# Mutating a nanobody against a bacterial metal-binding protein

The target is a metal-binding protein from Alphaproteobacteria.

Target sequence: MAKENPPVLGERAPTEVLVCVKCLRGLEAPEDGDRPGRKLYNALIQREMPEGVTIRPMECLQNCDSGCSVAIRGGDARWTYVYGNFLEGSHPDMLAEGIALYHDTQDGLIPWRARPEHFKRNCIARIPPINGKEACTHG

Starting nanobody, numbered sequentially along the chain: EVQLVESGGGLVQPGGSLRLSCVGSGRLFSAFVIGWYRQAPGQEPEFLARILRGGFRFYADSVKGRFTISRDLAKSTVYLQMDYLKPEDTAVYYCNAVSERTDDEAWGQGTQVTVSS

This is the structural model for those sequences.
């Protein structure tokens, strides 16, 4: 069906979430069962997500003792973020919320007052859009 | 910028239901992430539910299954349907809007909900 009348709530570019599944969080590798990073991934894929979000496992080059990392990206117009220090037991709900908030944006910039506290304090990298133009760098 | 007016609070018996409304001015749904919070005397504000610009919804664990956030785009209104109310739900309920572009924040005046037999 045509979207001739849809309101300002237009479609969002797809969002891709890359979860490091090799992460040990500084723990010993388990004899049986999954690493913390794999547990994080498994927990995250059980959560509801907006249409257009894809969660993918990835291998990281590792030897990271400070926690599990996740990369979030959404096309040429959006900032790409890498966040770390995720705990597979207590963080999946918050992470799912942060992903949905990112997906809801046009540029990948989650409003600060809506941004999960973990995202505010655990950003490893912030990568500008490939085709990004600065609209305003300071307020 | 945006102004929010809550209504629908009141006194209700345990097990009862209420529907709160939050009417917003301007382009409420095109520019803002909207949520509901509550605060009982002497306690910190508690997040309850949030609806994103695209319509995706989140709930605090404490109210999941009993509260439902929804909206009416034509009326610029966000609702909180509260079912199976308990005395612990007694609080002042606030709606909140956070601008996606400017990160500005707006709060309504609050509406009292009292659950008592």
């Amino acid at each position: 069906m045509a979207k001739e009348n849809p309101p300002v709530l237009g479609e969002r570019a797809p969002t891709e979430v890359l979860v490091c599944v090799k992460c040990l969080r500084g723990l010993e590798a388990p004899e049986d069962g999954d690493r913390p990073g794999r547990k994080l991934y498994n927990a995250l894929i059980q959560r509801e997500m907006p249409e257009g979000v894809t969660i993918r496992p990835m291998e990281c080059l590792q030897n990271c003792d400070s926690g599990c990392s996740v990369a979030i990206r959404g096309g040429d117009a959006r900032w790409t973020y890498v966040y770390g220090n995720f705990l597979e037991g207590s963080h999946p709900d918050m992470l799912a919320e942060g992903i949905a908030l990112y997906h809801d944006t046009q540029d990948g910039l989650i409003p600060w007052r809506a941004r999960p506290e973990h995202f505010k304090r655990n950003c490893i990298a912030r990568i500008p859009p490939i085709n990004g133009k600065e609209a305003c760098t300071h307020g | 910028e945006v102004q929010l007016v809550e209504s629908g609070g009141g006194l209700v018996q345990p097990g009862g239901s209420l529907r709160l409304s939050c009417v917003g001015s301007g382009r409420l749904f095109s520019a803002f992430v909207i949520g509901w919070y509550r605060q009982a005397p002497g306690q910190e504000p508690e997040f309850l539910a949030r609806i994103l610009r695209g319509g995706f919804r989140f709930y605090a664990d404490s109210v999941k299954g009993r509260f439902t956030i929804s909206r009416d785009l034509a009326k610029s209104t966000v609702y909180l349907q509260m079912d199976y109310l308990k005395p612990e739900d007694t609080a002042v309920y606030y709606c909140n809007a956070v601008s996606e572009r400017t990160d500005d924040e707006a709060w309504g005046q609050g509406t009292q909900v009292t659950v008592s037999s």

All structures and binding outcomes here are computed predictions, untested by experiment.

Step 1. Relative to the reference (the best design so far, initially the starting nanobody), R50M/L52E is predicted to strongly disfavor complex formation. Both positions lie in CDR2. R50 forms a salt bridge with target E97, and L52 rests against target A100, L101 and D104. The variant has no reliable modelled placement. Methionine cannot keep the charge pair, and glutamate brings a negative charge to a partly nonpolar, partly acidic helix. Either could be responsible, and neither is kept.

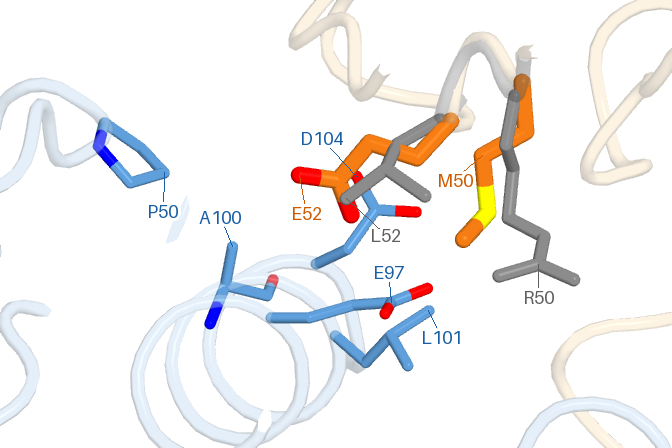
R50M/L52E laid onto the reference pose near target E97, A100, L101 and D104, with old side chains gray, new ones orange and target residues blue. In every panel, a dashed line is a polar contact in that particular model; the text goes by what most predictions agree on, which may be fewer bonds.

Step 2. With R57I, predicted affinity is maintained. Neither side chain at this CDR2 position makes a lasting contact with the target, which probably explains why the charge is dispensable. Elsewhere, binder V98 gains contact with target P111, while binder D103 loses its packing against target R113. R57 stays.

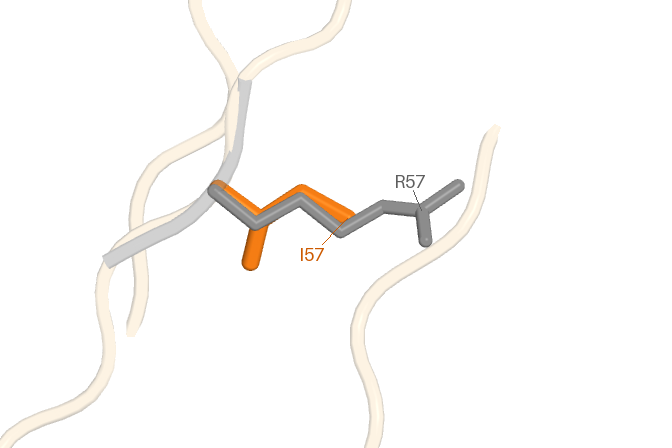
R57I, with no target residue close enough to draw.

Step 3. The S30D/V98I variant is predicted to be strongly affinity-enhancing. In CDR1, S30 only grazes target V8 and L9, and D30 has no steady partner. In CDR3, V98 lies against target R113, and the longer isoleucine also reaches A114. The pose shifts, bringing binder F32 against target L101, D104 and T105. Some contacts go: binder R53 loses its backbone hydrogen bond to target D104, binder F56 leaves target A100, and binder E100 leaves target T105. Better nonpolar packing around I98 and F32 is a plausible explanation, but neither mutation is tested alone. The pair becomes the reference.

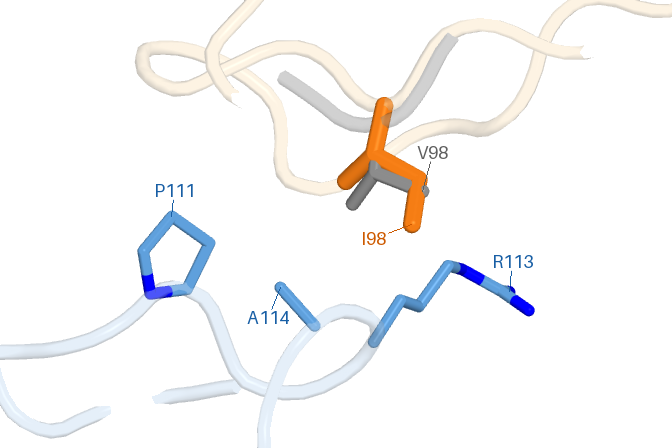
V98I beside target P111, R113 and A114.

Step 4. Variant F32D/R50S shows a large decrease in predicted affinity. F32, in CDR1, covers target L101, D104, T105, P111 and A114, while R50 pairs with target E97. The variant finds no dependable binding mode. Aspartate replaces a broad nonpolar ring with a small charge near target D104, and serine gives up the salt bridge. Both could be costly, and both are discarded.

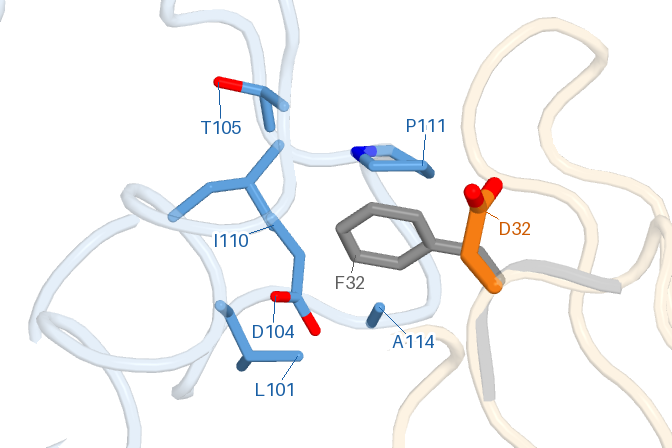
F32D laid onto the reference pose near target L101, D104, T105, P111 and A114.

Step 5. Relative to the reference, R57K seems to leave predicted complex formation unaffected. Lysine keeps the positive charge and, like arginine, has no persistent target contact. Together with step 2, this suggests that the side chain at binder position 57 contributes little. The reference stands.

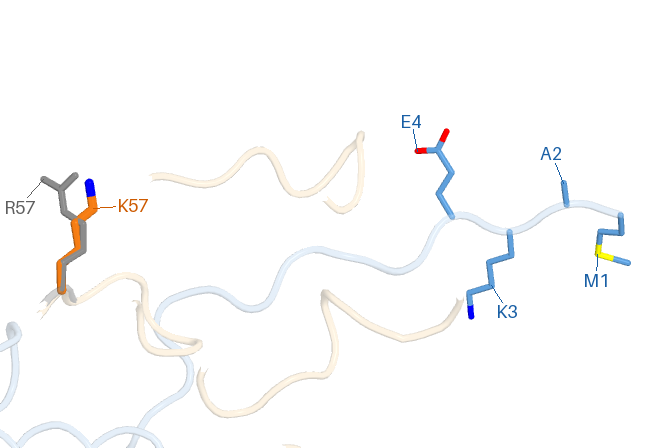
R57K with target M1, A2, K3 and E4.

Step 6. With R50F/I98F, predicted affinity worsens sharply. No convincing complex is modelled. Phenylalanine cannot replace the salt bridge from R50 to target E97, and a rigid ring may fit poorly where I98 meets target R113 and A114. Every variant lacking R50 has fared badly, which points to the arginine, although each carries a second mutation. R50 and I98 remain.

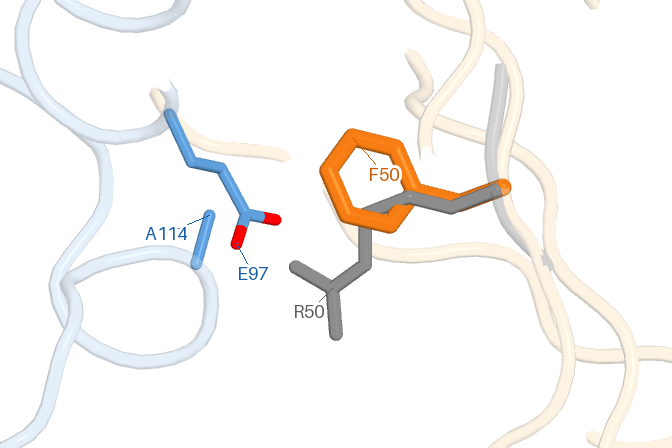
R50F laid onto the reference pose near target E97 and A114.

Step 7. In the modelled complex, V33A/D104S is an affinity-reducing change. V33, in CDR1, lightly touches target L101 and A114, and alanine loses that contact. The binder's own D104, in CDR3, has no steady partner, whereas serine brushes target R113. Binder F56 also regains target A100. These small differences do not clearly explain the decline, and the pair is dropped.

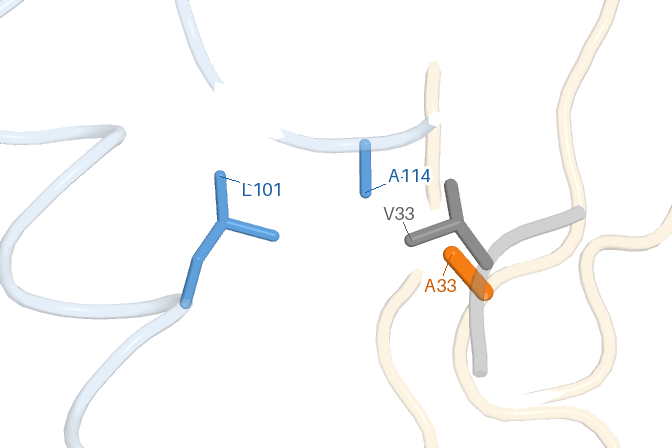
V33A beside target L101 and A114.

Step 8. Variant E105A matches the reference in predicted affinity. This CDR3 glutamate lies against target R113, which alanine only skims. Their salt bridge in the starting design is already absent from the reference, so there may be little left to lose. E105 is retained.

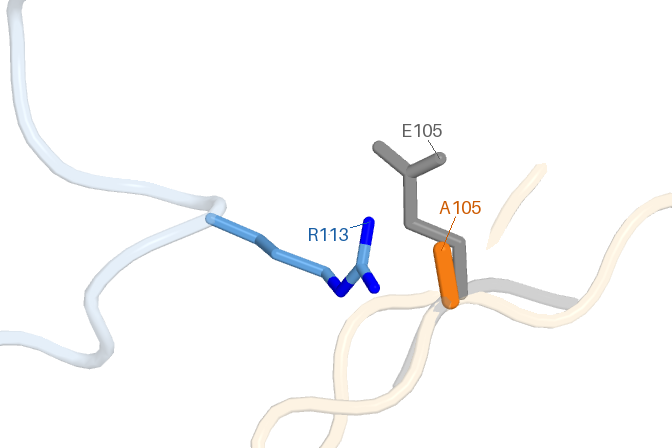
E105A beside target R113.

Step 9. Relative to the reference, R53W is predicted to leave complex formation essentially unchanged. In this comparison, R53 of CDR2 touches target V8 and L9. Tryptophan meets target P7, V8, R12 and D104, while binder L52 loses target D104. The wider coverage brings no net gain, so a bigger side chain is not automatically a better one. R53 stays.

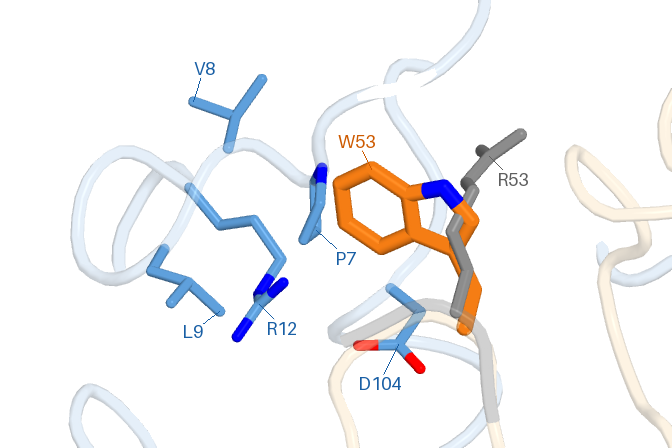
R53W among target P7, V8, L9, R12 and D104.

Step 10. With F58S, predicted affinity improves. The CDR2 phenylalanine rests on target E97 and A100. Serine stays in contact with E97 and adds a hydrogen bond to it. Its neighbors adjust: binder L52 gains target E97 and loses D104, while binder F56 moves from target E48 and M49 to A96 and E97. A small hydroxyl probably suits the carboxylate better than a ring does, and may let CDR2 settle along the helix. This single mutation joins the reference.

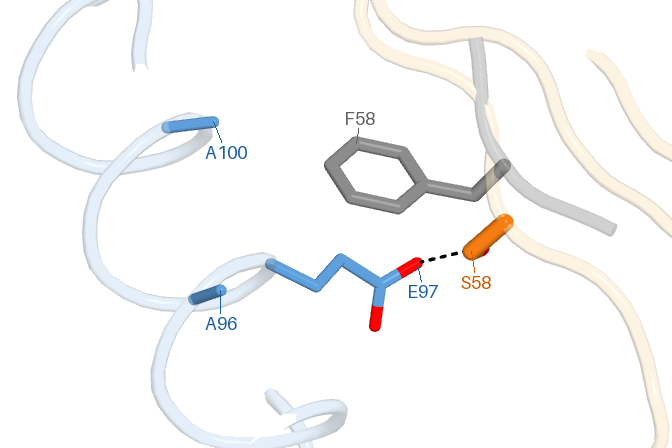
F58S beside target A96, E97 and A100.

Step 11. The F29S variant is predicted to be affinity-neutral. Neither residue at this CDR1 position holds a target contact. Binder R53 moves away from the like charge of target R12, without evident benefit. F29 is kept.

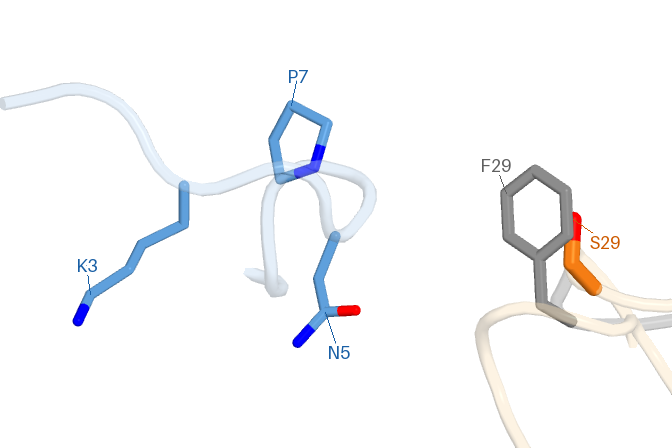
F29S with target K3, N5 and P7.

Step 12. Variant R53V/F56W has about the same predicted affinity as the reference. Valine removes the positive charge near target R12, touches target V8 and makes a backbone hydrogen bond to target D104. F56 lies on target A96, E97 and A100, whereas tryptophan keeps A100 and reaches E48, M49 and P50. The pose shifts. Binder L52 regains target D104 and framework L73 meets target L9, but binder F32 loses target L101, D104 and T105, and binder E100 approaches the like charge of target D104. Gains and losses may cancel, and the reference is unchanged.

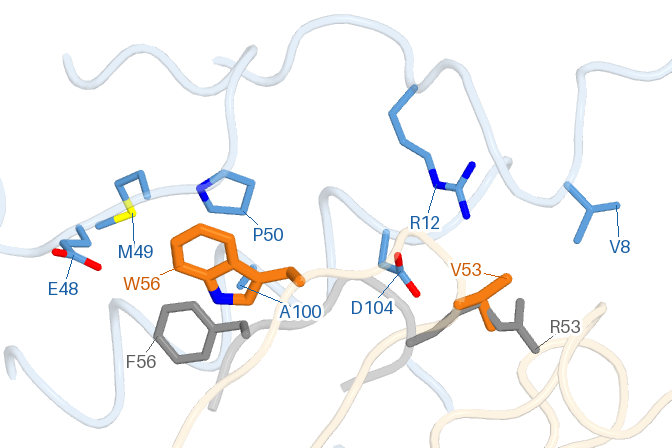
R53V/F56W with target V8, R12, E48, M49, P50, A100 and D104.

Step 13. Relative to the reference, F32D/L52E is predicted to heavily disfavor complex formation. F32 covers the target patch around L101 and P111, and L52 contacts target E97, A100 and L101. With two carboxylates in their place, the model cannot position the binder reliably. Lost nonpolar packing and repulsion from target E97 and D104 are likely causes. Because R50 is intact here, its loss need not be the whole explanation for steps 1 and 4. Neither mutation is kept.

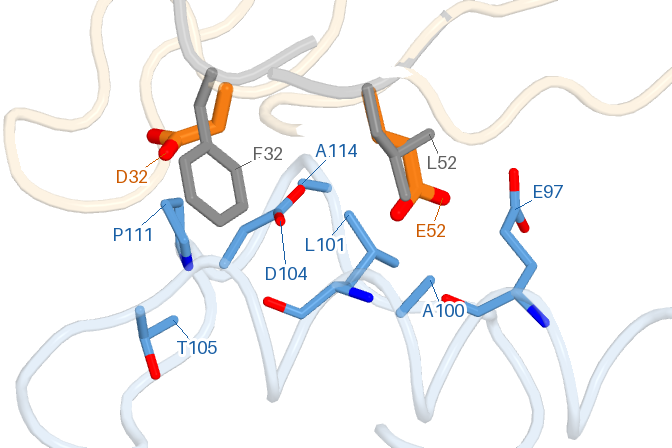
F32D/L52E laid onto the reference pose near target E97, A100, L101, D104, P111 and A114.

Step 14. With I34L, predicted affinity holds steady. This conservative CDR1 swap makes no stable target contact before or after. Binder L52 loses its contact with target E97 at no apparent cost. I34 remains.

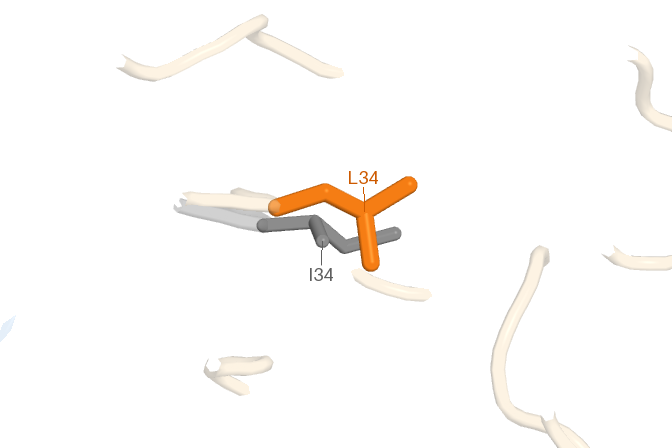
I34L, with no target residue within drawing range.

Step 15. In the computed complex, G54I is an affinity-neutral change. The CDR2 glycine makes a backbone hydrogen bond to target D104. Isoleucine instead presses against target P50, A100 and D104, and binder R53 gains a salt bridge to target D104. The new contacts may simply offset the lost bond. G54 is retained.

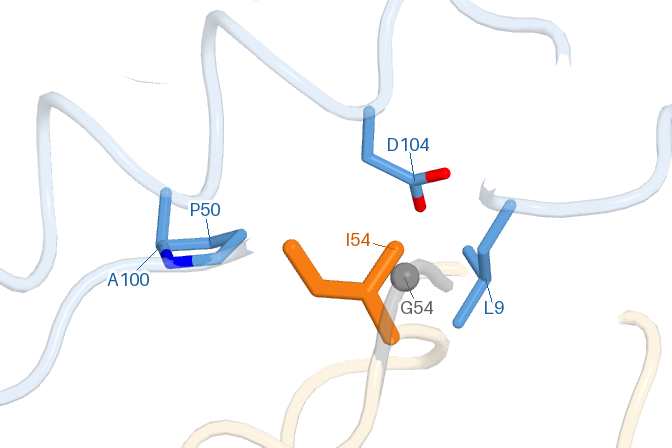
G54I among target L9, P50, A100 and D104.

The best design overall carries S30D/V98I/F58S. It has a confidently modelled interface and is predicted to bind far better than the starting nanobody.

Final sequence: EVQLVESGGGLVQPGGSLRLSCVGSGRLFDAFVIGWYRQAPGQEPEFLARILRGGFRSYADSVKGRFTISRDLAKSTVYLQMDYLKPEDTAVYYCNAISERTDDEAWGQGTQVTVSS

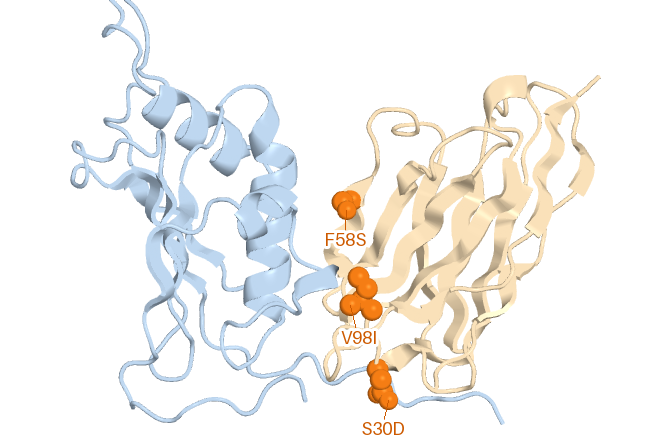
The final complex, with the target pale blue, the binder pale orange and the mutated side chains as orange spheres.

The predictions favor a binder that combines nonpolar packing with polar partners for the target's acidic helix. Binder F32 supplies an aromatic ring over target L101, P111 and A114, with L52 and F56 along the helix around target A100. A branched aliphatic residue, binder I98, meets target R113 and A114, while binder D103 hydrogen-bonds to the backbone of target W112 and R113. Target E97 is served by a positive charge at binder position 50 and a small hydroxyl at 58, the only improvement traced to a single mutation. Framework K64 adds a salt bridge to target D93.

Binder positions 29, 34, 53, 54, 57 and 105 tolerate the mutations tried without predicted gain. The predictions argue against acids at binder positions 32 and 52, against removing R50, and against the combinations R50F/I98F and V33A/D104S. All these cautions come from paired mutations, so the share of each residue remains uncertain.